A tryptophan sits in a loop of the PQQ enzyme-like repeat protein from Sulfurisoma sediminicola, at a site rich in aromatic side chains. That protein, or possibly just one domain of it, is our target, and the binder is an antibody Fv. Every structure and outcome here is a computer prediction, untested by experiment.

The target sequence: MFMFLLLDTRTGQITQVQWNIETEKRFTEPLNLKPLVADGKPGRFTLYPTQNVYTFILLDQVSGNSWQVQWGKNPLITPIN

The starting design: VH: QVQLVQSGAEVKKPGSSVKVSCKASGGTINDLPISWVRQAPGQGLEWMGWIVPMLDEINYAQKFQGRVIITADESSNTAYMELNSLKSEDTAVYYCAKLMMIVEGTAIVIYFAPFDIWGQGTMVTVSS VL: DIVLTQTPLSLPVSLGDQASISCRSSQSLVDILGDNSLHWYLQKPGQSPKLLIYKASNRASGVPDRFSGSGSGTDFTLKISRVEAEDLGVYFCSQLSDSDRVTFGAGTKLELK

Backbone model:
């Protein structure tokens, strides 16, 4: 199993993409459908791993706001502050 | 540190079923991809399948498709492997093992590595 | 399924010898990331298998540096620079395919002469 977390660094939008050589095992699922900011520029958002492989921190480098990101069957993005 | 402790040895008759348990400690079963591997006496290792609870994903080896049921129960922190329609050739030690998961690179990719933590094994004997 | 062929099946050694074990795959084990999805385990008598080497050449945590893995594509080697008594047992190579299927080699028994 190969899972990719694709981040649009302008908007903070994240998509999880599961790849497998067998086409029926592939899927793509967005974690958030709406941009987190209206005026984002490349490099504004960054993902950081944590000790839990299912949990990442999304950072807006402009505002300093951050979100907890969970990927998997019940994906979610929730503000930290 | 995650540890996997399996249920005790079982003696079964042909045509019956066995359900082996694999209890996790030092971690939550929902975070653990659990695989089942068996070893007949004096033989090599044979992969049976795995469960990834966080993805609701189960993958069975073709040889066992239709006879094996792999589950995980969050409330008991335990994974299970049930093998049905037992035959004498199913006599083996059954292991549960955790798949290692790796996060790699600046482009975040998460993927399975090999089995890094193994249970102690459960001997299942099928005899008439 | 991917077939892994180990040679030799039995490897008699004296303590302090260098040991070399081969694993050959029926098809390339290079995955979508460009890594070799070939792994090595040691099973000591009466014990569960333990991971030694993952992705052809990476030592697992706590594995002594006398163990090394090499190779790519279809041909892989495990080397032990100086065999110790605790290294005796059966060595298995294994692969995890891009289709999430696992196969094992038949094993190589490392034993005293």

Binder residues carry H: or L: for the heavy or light chain, numbered sequentially along each, and target residues have no prefix. The tryptophan is Trp71, which CDR-H2 and CDR-H3 both touch. CDR-H3 also hydrogen-bonds to the strand running from Phe2 to Leu5, while the light chain meets Phe2 and the stretch from Trp19 to Lys25. Each trial makes one or more swaps in the parent, the best design so far.

Consider H:I108Y in CDR-H3, which tends to leave predicted binding alone. H:Ile108 makes a backbone hydrogen bond with Leu5 and packs against Leu5, Leu47 and Phe56. Tyrosine keeps that bond and trades the Leu5 packing for a hydrogen bond to the Leu47 backbone. The exchange looks even, and the parent stays.

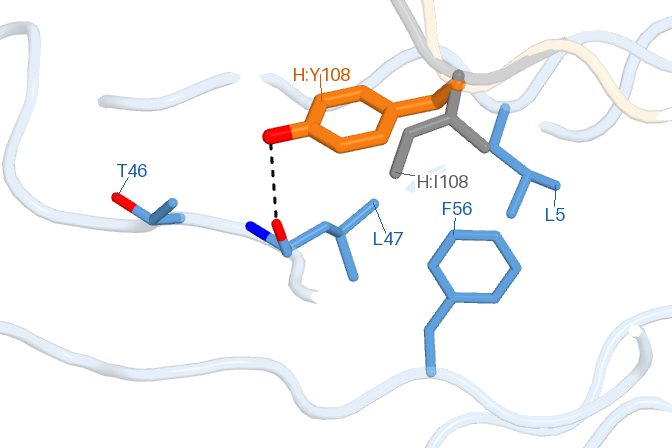
H:I108Y beside Leu5, Leu47 and Phe56, with the old side chain gray, the new one orange and target residues blue. Dashes in these pictures mark polar contacts in a single prediction; the text counts only contacts that most of the models share.

After H:E57N in CDR-H2, the predicted affinity is higher. The glutamate's hydrogen bond to Gln18 gives way to asparagine packing on Met1, which H:Val52 now touches too. A shorter, neutral side chain may sit more comfortably by this methionine. The swap is carried forward, even though the salt bridge from L:Arg101 to Glu22 is among the contacts lost.

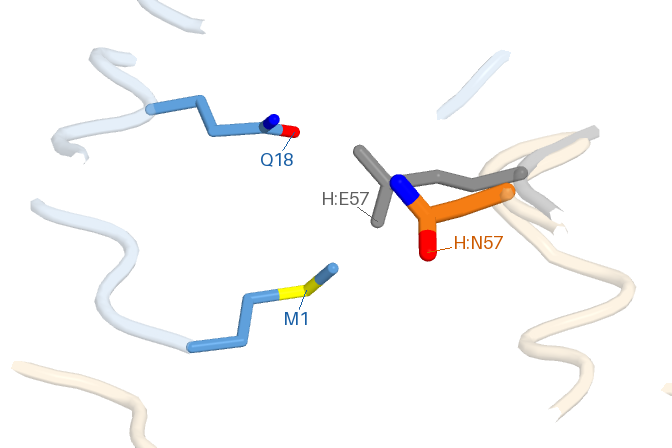
H:E57N with the target's Met1 and Gln18.

In the next trial, L:D98G in CDR-L3 seems to hurt modelled binding. Glycine keeps the backbone hydrogen bond with Ile21 but loses the aspartate's packing against Trp19 and Ile21, and the new CDR-H2 contacts with Met1 disappear. The side chain probably helps seat this loop, so the aspartate stays.

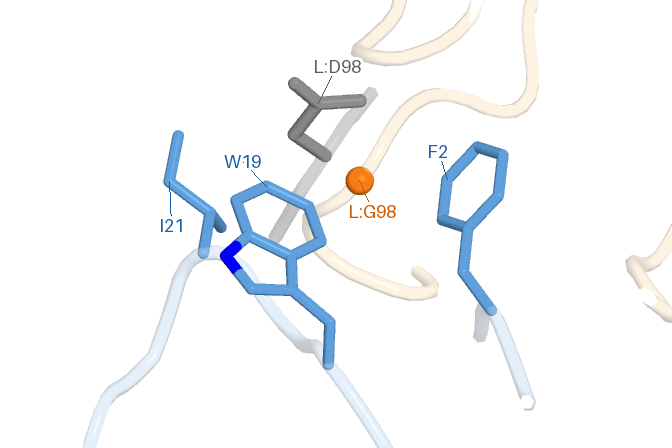
L:D98G near Phe2, Trp19 and Ile21.

Predicted binding strength for the H:V109P variant seems level with the parent. Valine and proline both pack on Phe4 from CDR-H3, and one compact nonpolar side chain apparently serves as well as the other. The parent is unchanged.

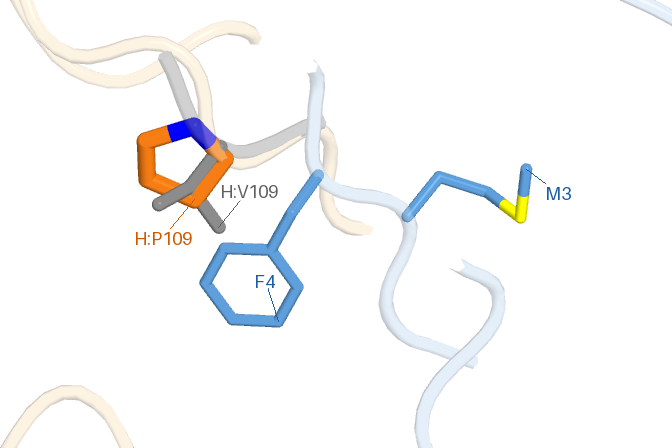
H:V109P next to Met3 and Phe4.

After H:I110N, the binder is expected to lose affinity. This CDR-H3 isoleucine nestles among Leu5, Val53, Phe56 and Trp71. Asparagine preserves the backbone hydrogen bond with Met3 but packs only on Trp71. A polar amide is likely a poor filling for such a greasy pocket, and the swap is dropped.

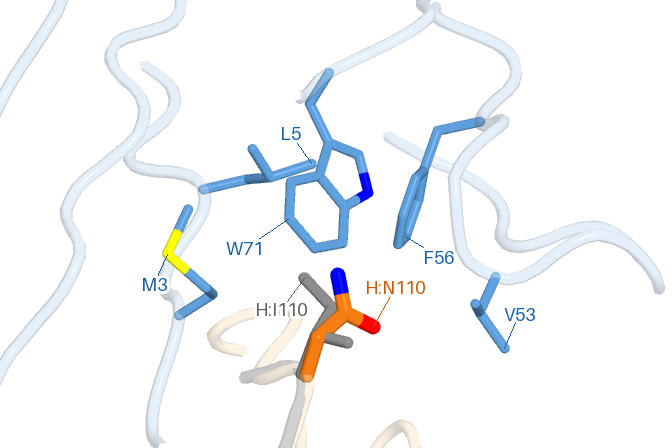
H:I110N among Met3, Leu5, Val53, Phe56 and Trp71.

Computed binding after H:P53Y and L:D98V together is weaker. In CDR-H2, the tyrosine retains proline's backbone hydrogen bond to Lys73 and adds packing there. The valine only grazes Ile21, giving up the aspartate's packing and backbone hydrogen bond. That loss is a plausible cause, though the pair cannot be separated. Neither swap is kept.

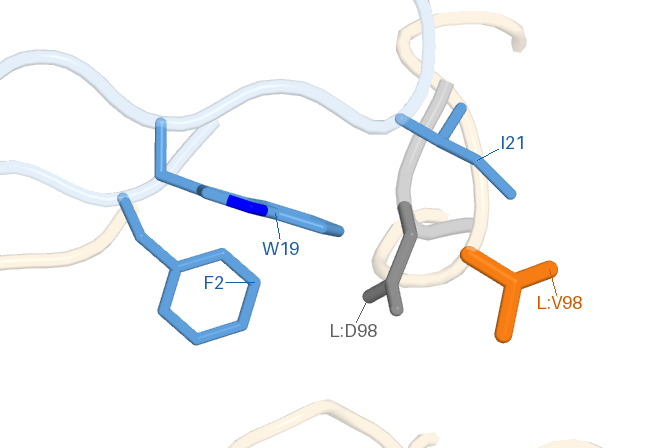
L:D98V with Phe2, Trp19 and Ile21.

Consider H:D31L in CDR-H1, which makes little difference to predicted binding. The aspartate only brushes Asn52 and Tyr54 in this parent, whereas leucine packs on Tyr54, joined by H:Leu55. Leucine is a natural partner for an aromatic ring, but the added contact brings no clear gain, and the parent stands.

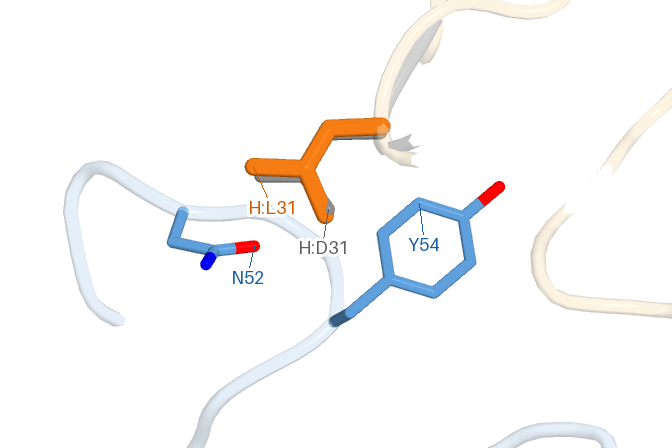
H:D31L beside Asn52 and Tyr54.

After H:L55T in CDR-H2, the modelled affinity is lower. Leucine lies against Met3, Trp71 and Gly72, while the shorter, more polar threonine hardly reaches Trp71, Gly72 or Lys73. Several other residues also lose touch with Met1. Leucine's reach and shape seem to suit this spot, and it stays.

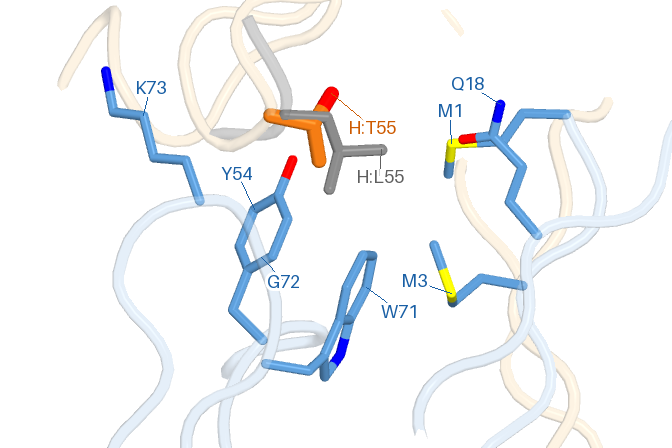
H:L55T with nearby target residues, including Met3, Trp71 and Gly72.

Combining H:D31L, L:D31N and L:S99G seems to help predicted binding. H:Leu31 again packs on Tyr54. In CDR-L1, asparagine keeps the aspartate's contact with Phe2 without its charge. In CDR-L3, glycine gives up serine's packing on Glu22, while neighboring L:Asp98 gains contact with Phe2 and a backbone hydrogen bond to Asn20. Since H:D31L alone changed little, the light-chain swaps probably contribute, but neither can be singled out. All three enter the parent.

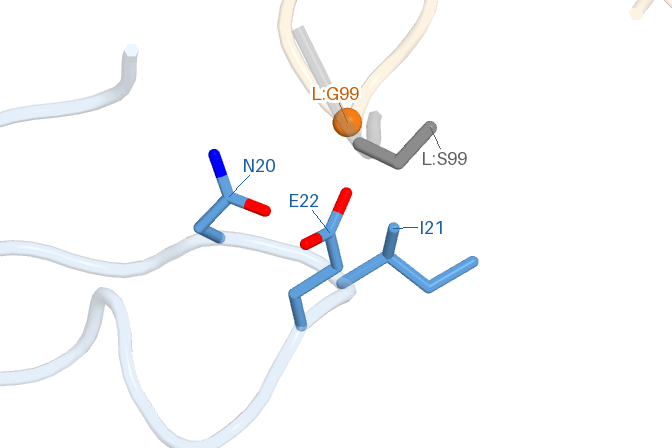
L:S99G alongside Asn20, Ile21 and Glu22.

Binding strength for the H:T106P variant is predicted to exceed the parent's. Neither threonine nor proline makes lasting contact with the target from this CDR-H3 position, so contacts do not explain the gain. Proline may stiffen the loop in a useful shape. The swap is kept.

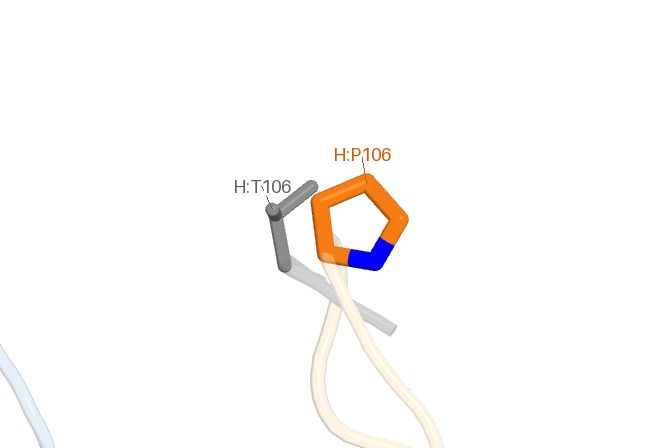
H:T106P, with no target residue near enough to draw.

With H:L31T and H:Y111R, the binder shows a computed loss of affinity. Threonine still touches Tyr54, and arginine in CDR-H3 still touches Phe2, but H:Leu55 slips away from Tyr54. Both swaps put more polar side chains against aromatic rings, and either could be responsible. Both are discarded.

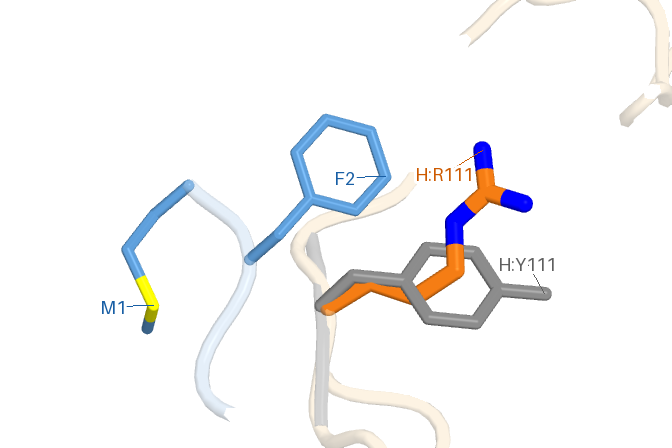
H:Y111R by Met1 and Phe2.

Binding after H:L55M and H:V109P is predicted to be weaker. Methionine keeps leucine's contacts with Met1, Trp71 and Gly72 but exchanges Tyr54 for Met3, and proline still packs on Phe4. CDR-H3 loosens, losing the backbone bond from H:Ile108 to Leu5 and some packing on Trp71 and Phe56. The proline was harmless in an earlier parent, which casts suspicion on the methionine or the combination. The parent is retained.

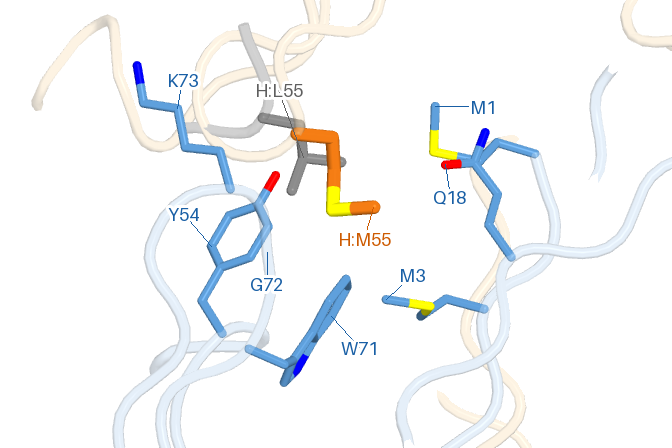
H:L55M with surrounding target residues, including Met1, Met3, Tyr54 and Trp71.

Consider L:D98G on the current parent, where it tends to worsen modelled binding. The aspartate now packs on Phe2, Trp19 and Ile21, with backbone hydrogen bonds to Asn20 and Ile21. Glycine leaves only glancing contact, and a new salt bridge from L:Asp100 to Lys25 does not appear to compensate. With glycine now beside it too, the loop may be overly flexible. The aspartate stays.

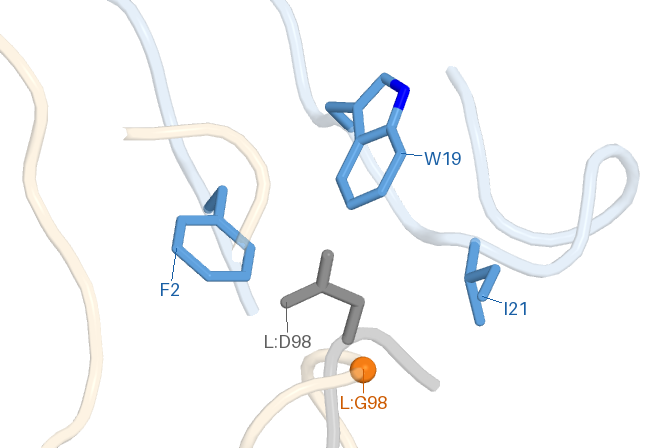
L:D98G in the current parent, near Phe2, Trp19 and Ile21.

After H:N30S in CDR-H1 and H:P114A in CDR-H3, the expected affinity is higher. Neither position holds steady contact with the target before or after, although H:Met54 regains a backbone hydrogen bond with Lys73. The effect is presumably indirect, through loop shape, and cannot be assigned to either swap. Both are carried forward.

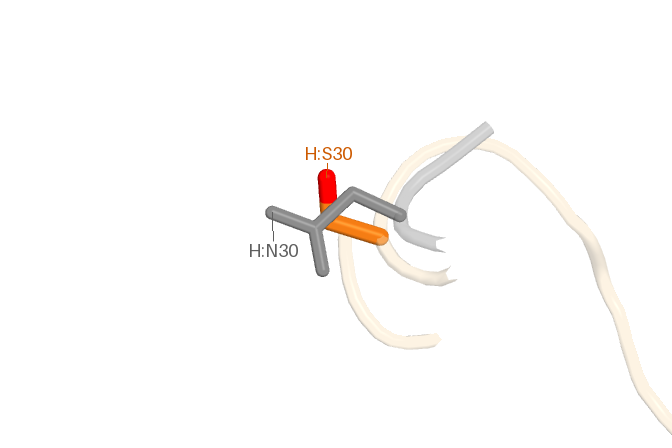
H:N30S, with no target residue close enough to show.

Together, H:V109L, L:N31G and L:L33K seem to hurt predicted binding. The leucine reaches Phe2 as well as Phe4, but in CDR-L1 glycine abandons Phe2, and lysine keeps Phe2 while losing Phe4. H:Met101 also loses Trp71, and H:Ile110 loses Leu5. Thinner nonpolar cover on the phenylalanines may be the cost, though no swap is isolated. None is kept.

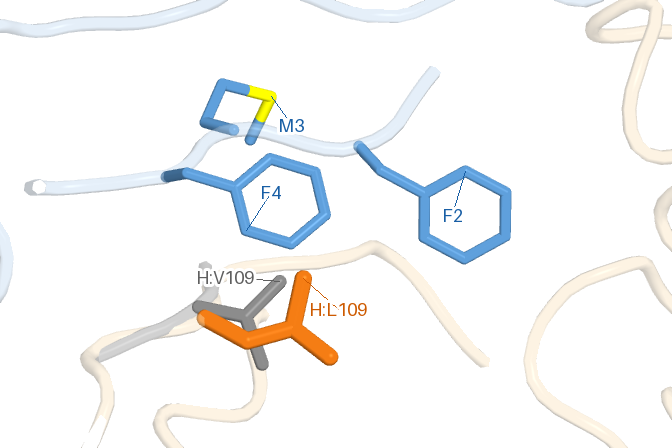
H:V109L against Phe2, Met3 and Phe4.

The best design overall carries H:N30S, H:D31L, H:E57N, H:T106P, H:P114A, L:D31N and L:S99G. It is predicted to bind far better than the start, with a confidently modelled interface.

Its sequence: VH: QVQLVQSGAEVKKPGSSVKVSCKASGGTISLLPISWVRQAPGQGLEWMGWIVPMLDNINYAQKFQGRVIITADESSNTAYMELNSLKSEDTAVYYCAKLMMIVEGPAIVIYFAAFDIWGQGTMVTVSS VL: DIVLTQTPLSLPVSLGDQASISCRSSQSLVNILGDNSLHWYLQKPGQSPKLLIYKASNRASGVPDRFSGSGSGTDFTLKISRVEAEDLGVYFCSQLSDGDRVTFGAGTKLELK

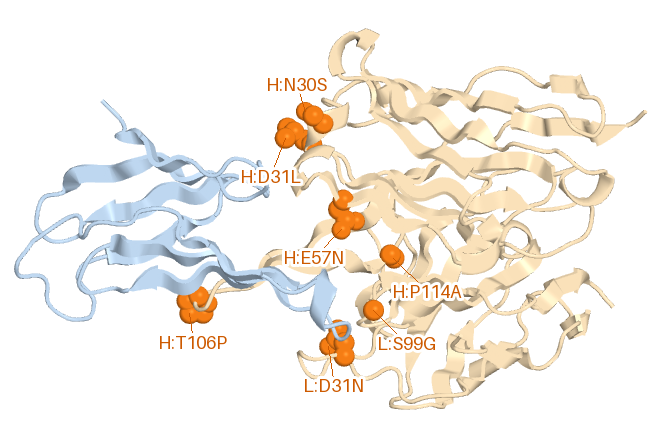
The final complex, with the target pale blue, the binder pale orange and side chains that differ from the start as orange spheres.

The predictions favor a binder that pairs CDR-H3 with the target's first strand, through backbone bonds from H:Ile108 to Leu5 and H:Ile110 to Met3, and surrounds that pairing with nonpolar side chains. H:110 wants a hydrophobic residue reaching Leu5, Phe56 and Trp71, while H:108 tolerates tyrosine and H:109 tolerates proline. Leucine is preferred at H:55 against Trp71, and neutral asparagine over glutamate at H:57. The best design also covers Tyr54 with H:Leu31, covers Phe2 with H:Tyr111 and CDR-L1, and pairs H:Asp56 with Lys73. Aspartate is favored at L:98, against Trp19 and Ile21.

The modelled results argue against polar replacements at H:55 and H:110 and against glycine at L:98, and more tentatively against new positive charges beside Phe2. Extra contacts alone do not guarantee a predicted gain, and loop positions away from the target, such as H:106, deserve attention too.